# Designing an antibody Fv against ClpS

A tryptophan, the largest of the side chains, sits on a helix in the binding site on ClpS, the bacterial adapter protein of the ATP-dependent Clp protease. The surface around it is mostly helical and mixes nonpolar side chains with polar and charged ones. Every structure and outcome described here comes from computational prediction, and none has been measured.

Target sequence: MAKPKIKPEIGTEKVVSVSPHWNVVVLNDPVNYQDYVVIVLTNVLGVSHTQAKKYMLKVHNEGRAIVWTGKLERAEMIVLELQQWHLSAQLEKNG

Starting Fv: VH: QVQLVQSGAEVKKPGASVKVSCKASGYTYDFIIINWMRQAPGQGLEWMGWIIEYTGLIKYADKFQGRVTFTLDTSISTAYMELSRLRSDDTAVYYCARSPMLLLEDEYWGQGTLVTVSS VL: DVVMTQSPLSLPVTLGQPASISCRSSQSLYYVPGNTRLHWYLQKPGQSPQLLIYKVSNRASGVPDRFSGSGSGTDFTLKISRVEAEDVGVYYCMQHLPASQTFGQGTKLEIK

Numbering runs sequentially along each chain and follows no antibody scheme. Binder residues are marked heavy-chain or light-chain, and unmarked residues belong to the target.

The tryptophan is W85. In the starting design, heavy-chain I33, I52 and M101 gather around it, while heavy-chain F31 lies against Y33, Y36 and I39. The light-chain CDR-L1 loop covers V44, L45, M77 and I78, along with the charged R74 and E81. Each round is compared with the template, meaning the best design so far, and only an improvement replaces it.

Round 1. Light-chain Y31L, in CDR-L1, is computed to be favorable. The tyrosine rests against V44, R74, M77, I78 and E81, with hydrogen bonds to R74, E81 and the backbone of M77. Leucine lacks those bonds in this model but still touches V44, M77, I78 and E81. A compact aliphatic group probably suits this largely nonpolar patch better than a long ring with a polar tip. Other contacts shift as well, with heavy-chain W50 moving from Q84 to W85. The leucine enters the template.

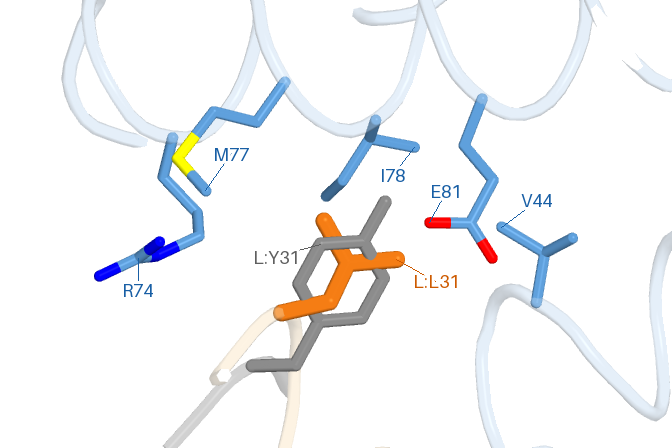
Light-chain Y31L, with the old side chain in gray, the new one in orange, and target V44, R74, M77, I78 and E81 in blue. These views use one predicted model apiece and draw its polar contacts as dashes; only those that persist from model to model count as bonds in the text.

Round 2. With heavy-chain F31N and light-chain V32I together, predicted affinity falls. The CDR-H1 phenylalanine spans D35, Y36 and I39, whereas the smaller, polar asparagine reaches only I39. In CDR-L1, isoleucine keeps the valine's contact with L45 but loses I78. Either loss of packing could be responsible, and neither substitution is kept.

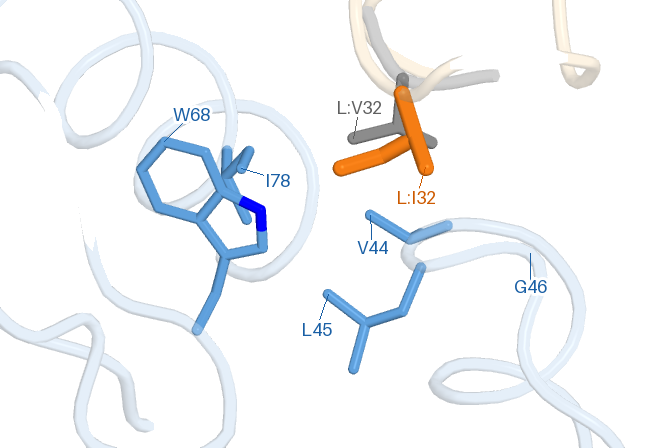
Light-chain V32I beside target V44, L45, G46, W68 and I78.

Round 3. Heavy-chain Y54K, in CDR-H2, raises predicted affinity. Lysine lies against Y33 as the tyrosine does, a reminder that its long hydrocarbon stem can pack against a ring. Elsewhere, heavy-chain W50 gains contact with H86 and light-chain L97 with E81, but heavy-chain D30 comes close to the similarly charged D35. These mixed changes offer no clear explanation for the gain. The lysine is carried forward.

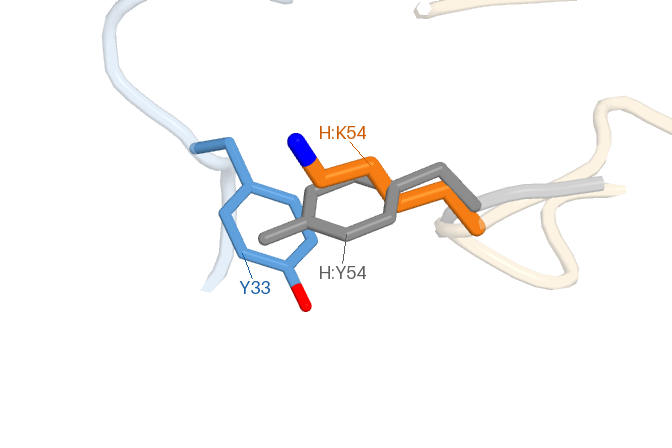
Heavy-chain Y54K beside target Y33.

Round 4. Heavy-chain L102M, in CDR-H3, leaves predicted affinity about the same. Leucine touches I39 and T42, while the more flexible methionine meets N43 and W85. One set of contacts appears to be worth about as much as the other, and the template keeps leucine.

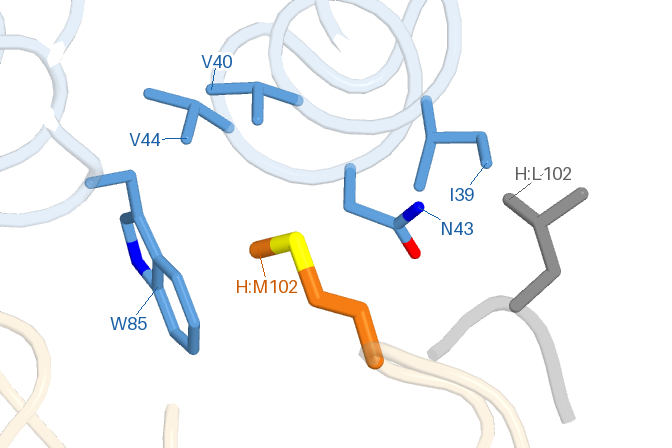
Heavy-chain L102M near target I39, V40, N43, V44 and W85, with the old binder laid onto the new pose.

Round 5. Heavy-chain I33L and light-chain P98L come together, and predicted affinity rises. At heavy-chain position 33, in CDR-H1, both isomers contact W85. In CDR-L3, leucine retains the contacts that the template's proline makes with L80 and Q84, and its backbone adds a hydrogen bond to E81. Proline has no backbone NH to donate, so this bond is a plausible source of the gain, although the pairing prevents assigning credit. Both substitutions join the template.

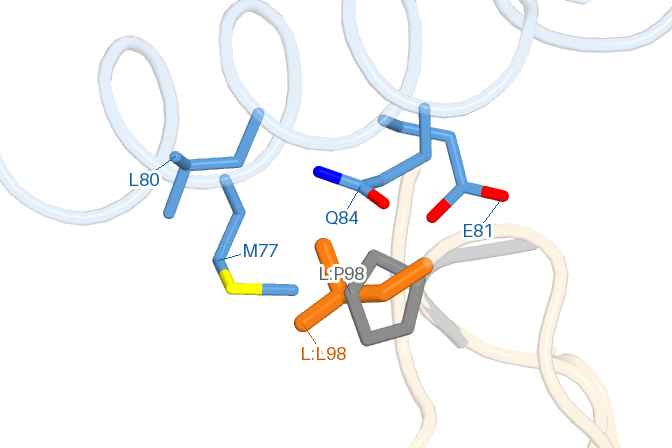
Light-chain P98L with target M77, L80, E81 and Q84.

Round 6. The pair heavy-chain L33I and heavy-chain I58T is computed to be neutral. The restored isoleucine still meets W85, and the CDR-H2 threonine preserves a backbone hydrogen bond to H86. This hints that the light-chain substitution matters more in round 5, though the threonine could be masking a cost of the reversal. The template is unchanged.

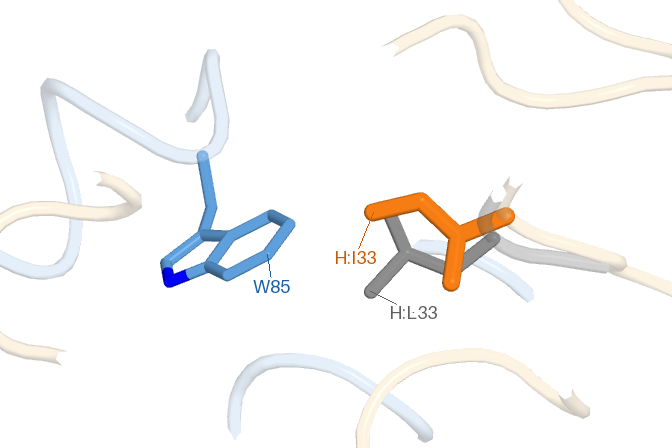
Heavy-chain L33I next to target W85.

Round 7. Predicted affinity holds roughly steady with light-chain H96D, in CDR-L3. Histidine leans on W85, whereas aspartate only grazes E81. Heavy-chain M101 also loses W85, but heavy-chain L102 picks it up, which may compensate. The histidine stays.

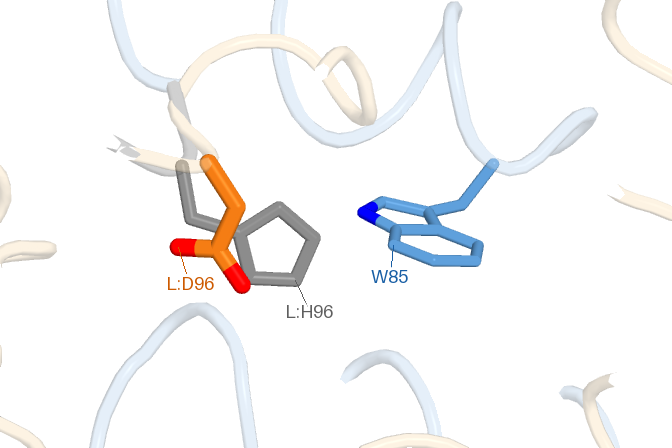
Light-chain H96D with target W85.

Round 8. Light-chain V32T combined with light-chain H96S makes little difference to predicted affinity. Threonine, similar in shape to valine, keeps L45 and I78 and adds hydrogen bonds to the backbone of V44 and L45. Serine gives up the histidine's contact with W85 and scarcely reaches E81. The effects may cancel, or both may be small, since a hydroxyl must shed water to bond at an interface. Neither substitution is retained.

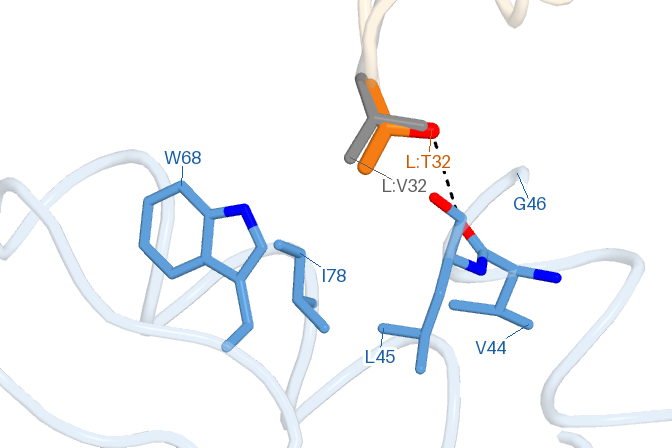
Light-chain V32T among target V44, L45, G46, W68 and I78.

Round 9. Heavy-chain M101L, in CDR-H3, is computed to be neutral. Leucine covers Y36, I39 and W85 just as methionine does, although the backbone hydrogen bond to N43 disappears. Either aliphatic side chain seems adequate for this nonpolar surface, and methionine remains in the template.

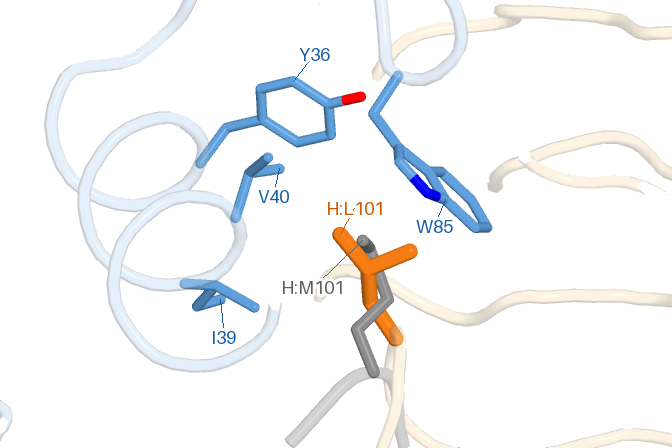
Heavy-chain M101L with target Y36, I39, V40 and W85.

Round 10. Light-chain A99Y, in CDR-L3, is computed to be unfavorable. Alanine fits against Q84 and W85 while its backbone forms a hydrogen bond to E81. Tyrosine keeps only a glancing contact with Q84, and the neighboring light-chain L98 slips off that residue. The likely reason is that the ring has no room and displaces the loop. The template keeps alanine.

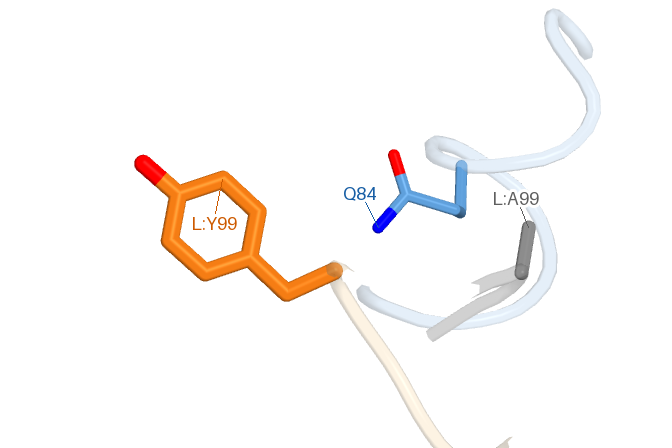
Light-chain A99Y near target Q84, with the old binder superimposed on the new pose.

Round 11. Heavy-chain L102G leaves predicted affinity essentially level. Removing the side chain sacrifices the packing on I39 and T42 and leaves a faint touch on N43. Light-chain Y30 also loses its backbone hydrogen bond to R74. These contacts apparently contribute little on balance, but glycine brings no gain and is not adopted.

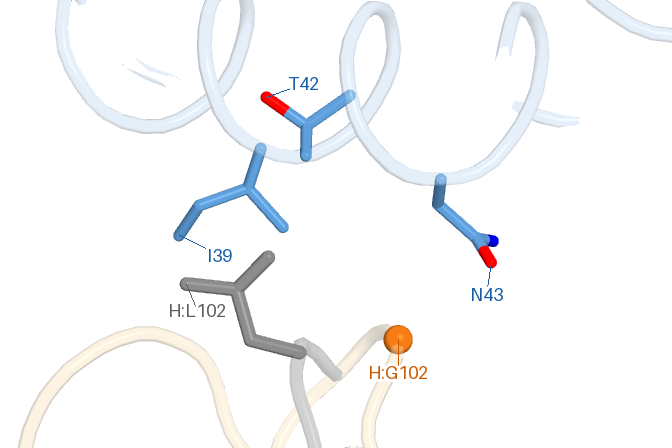
Heavy-chain L102G beside target I39, T42 and N43.

Round 12. Heavy-chain L102I is computed to be neutral. Where leucine sits against I39 and T42, isoleucine merely brushes I39 and N43, and the adjacent heavy-chain L103 comes into contact with N43. Taken with methionine and glycine, this suggests a position that asks little of its side chain. Leucine stays.

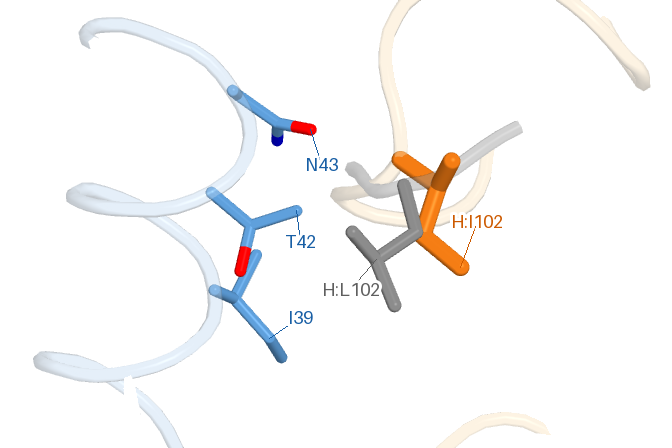
Heavy-chain L102I with target I39, T42 and N43.

Round 13. With light-chain R37L, in CDR-L1, predicted affinity hardly moves. Arginine forms a salt bridge with E81 and hydrogen bonds to the side chain and backbone of N43, while leucine only skims E81. The contacts alone do not explain why so little changes, though the cost of stripping water from charged groups may offset what their bonds provide. The template retains arginine.

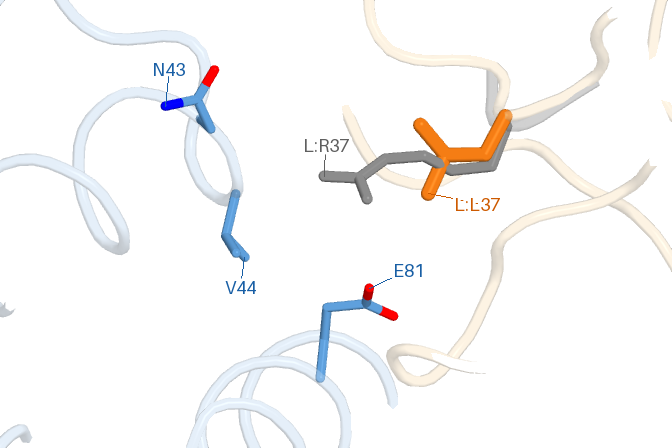
Light-chain R37L near target N43, V44 and E81.

Round 14. Heavy-chain I58Q has no appreciable effect on predicted affinity. Glutamine makes the same backbone hydrogen bond to H86 as isoleucine, and as threonine in round 6. Because the contact runs through the main chain, the choice among these side chains probably matters little. The substitution is not carried forward.

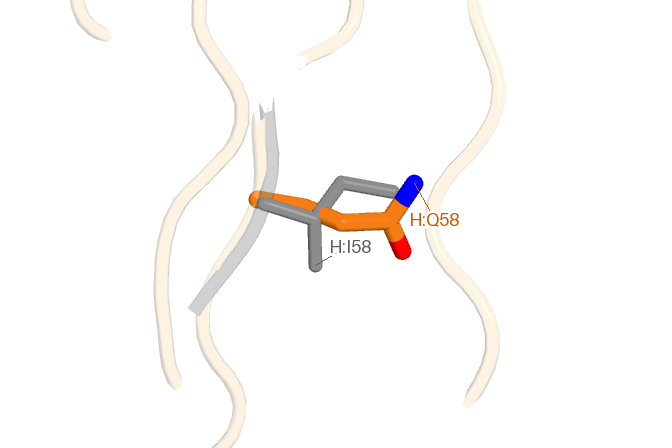
Heavy-chain I58Q, with no target residue near enough to be drawn.

Round 15. Light-chain V32M is computed to be neither favorable nor unfavorable. Methionine preserves the valine's contacts with L45 and I78 and extends to W68. The added reach may be balanced by the cost of ordering a flexible side chain. Valine remains.

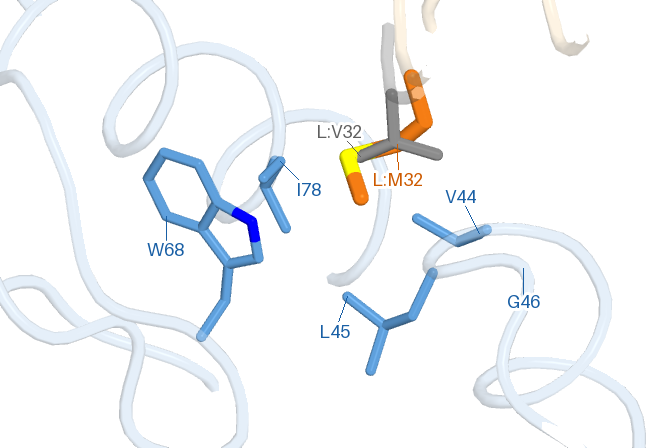
Light-chain V32M with target V44, L45, G46, W68 and I78.

Round 16. Heavy-chain M101Y together with light-chain V32T leaves predicted affinity much as it is. Tyrosine keeps I39 but loses the methionine's contacts with Y36 and W85 and its backbone bond to N43. Threonine again holds L45 and I78 and bonds to the backbone of V44 and L45. A gain at one site could hide a loss at the other, but neither substitution is tested alone. The template stands.

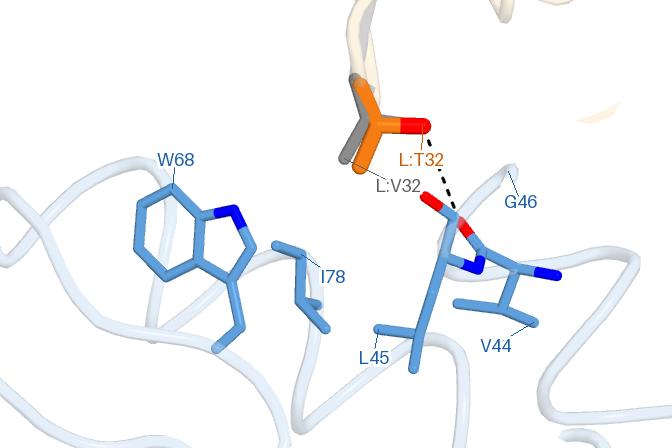
Light-chain V32T beside target V44, L45, G46, W68 and I78.

The best design overall is the template from round 5, which carries heavy-chain I33L and Y54K with light-chain Y31L and P98L. Its predicted affinity is far higher than that of the starting design, and its interface is modelled with confidence.

Final Fv: VH: QVQLVQSGAEVKKPGASVKVSCKASGYTYDFILINWMRQAPGQGLEWMGWIIEKTGLIKYADKFQGRVTFTLDTSISTAYMELSRLRSDDTAVYYCARSPMLLLEDEYWGQGTLVTVSS VL: DVVMTQSPLSLPVTLGQPASISCRSSQSLYLVPGNTRLHWYLQKPGQSPQLLIYKVSNRASGVPDRFSGSGSGTDFTLKISRVEAEDVGVYYCMQHLLASQTFGQGTKLEIK

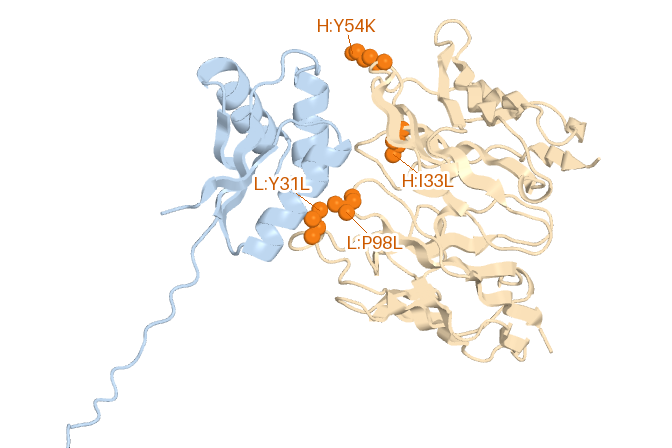
The whole final complex, with the target in pale blue, the binder in pale orange, and the side chains that differ from the start as orange spheres.

The predictions favor a binder that covers the nonpolar surfaces of ClpS with side chains of matching size. Over V44, M77 and I78, light-chain position 31 prefers leucine to tyrosine. Beside it, light-chain position 32 reaches both L45 and I78 as valine, threonine or methionine. Around W85, the best design places the hydrophobic heavy-chain L33, W50, I52 and M101, while the ring of heavy-chain F31 covers Y36 and I39. Next to Y33, lysine is favored over tyrosine at heavy-chain position 54.

Along E81 and Q84, the predictions favor a CDR-L3 backbone that can hydrogen-bond to the glutamate, with leucine at light-chain position 98 and a small alanine at light-chain position 99. They argue against a bulky ring in place of that alanine, against heavy-chain F31N paired with light-chain V32I, and, less certainly, against proline at light-chain position 98. Heavy-chain positions 58 and 102 and light-chain positions 37 and 96 tolerate every replacement tried. Across these variants, predicted affinity seems to depend more on well-fitted nonpolar packing and backbone placement than on additional side-chain hydrogen bonds or salt bridges.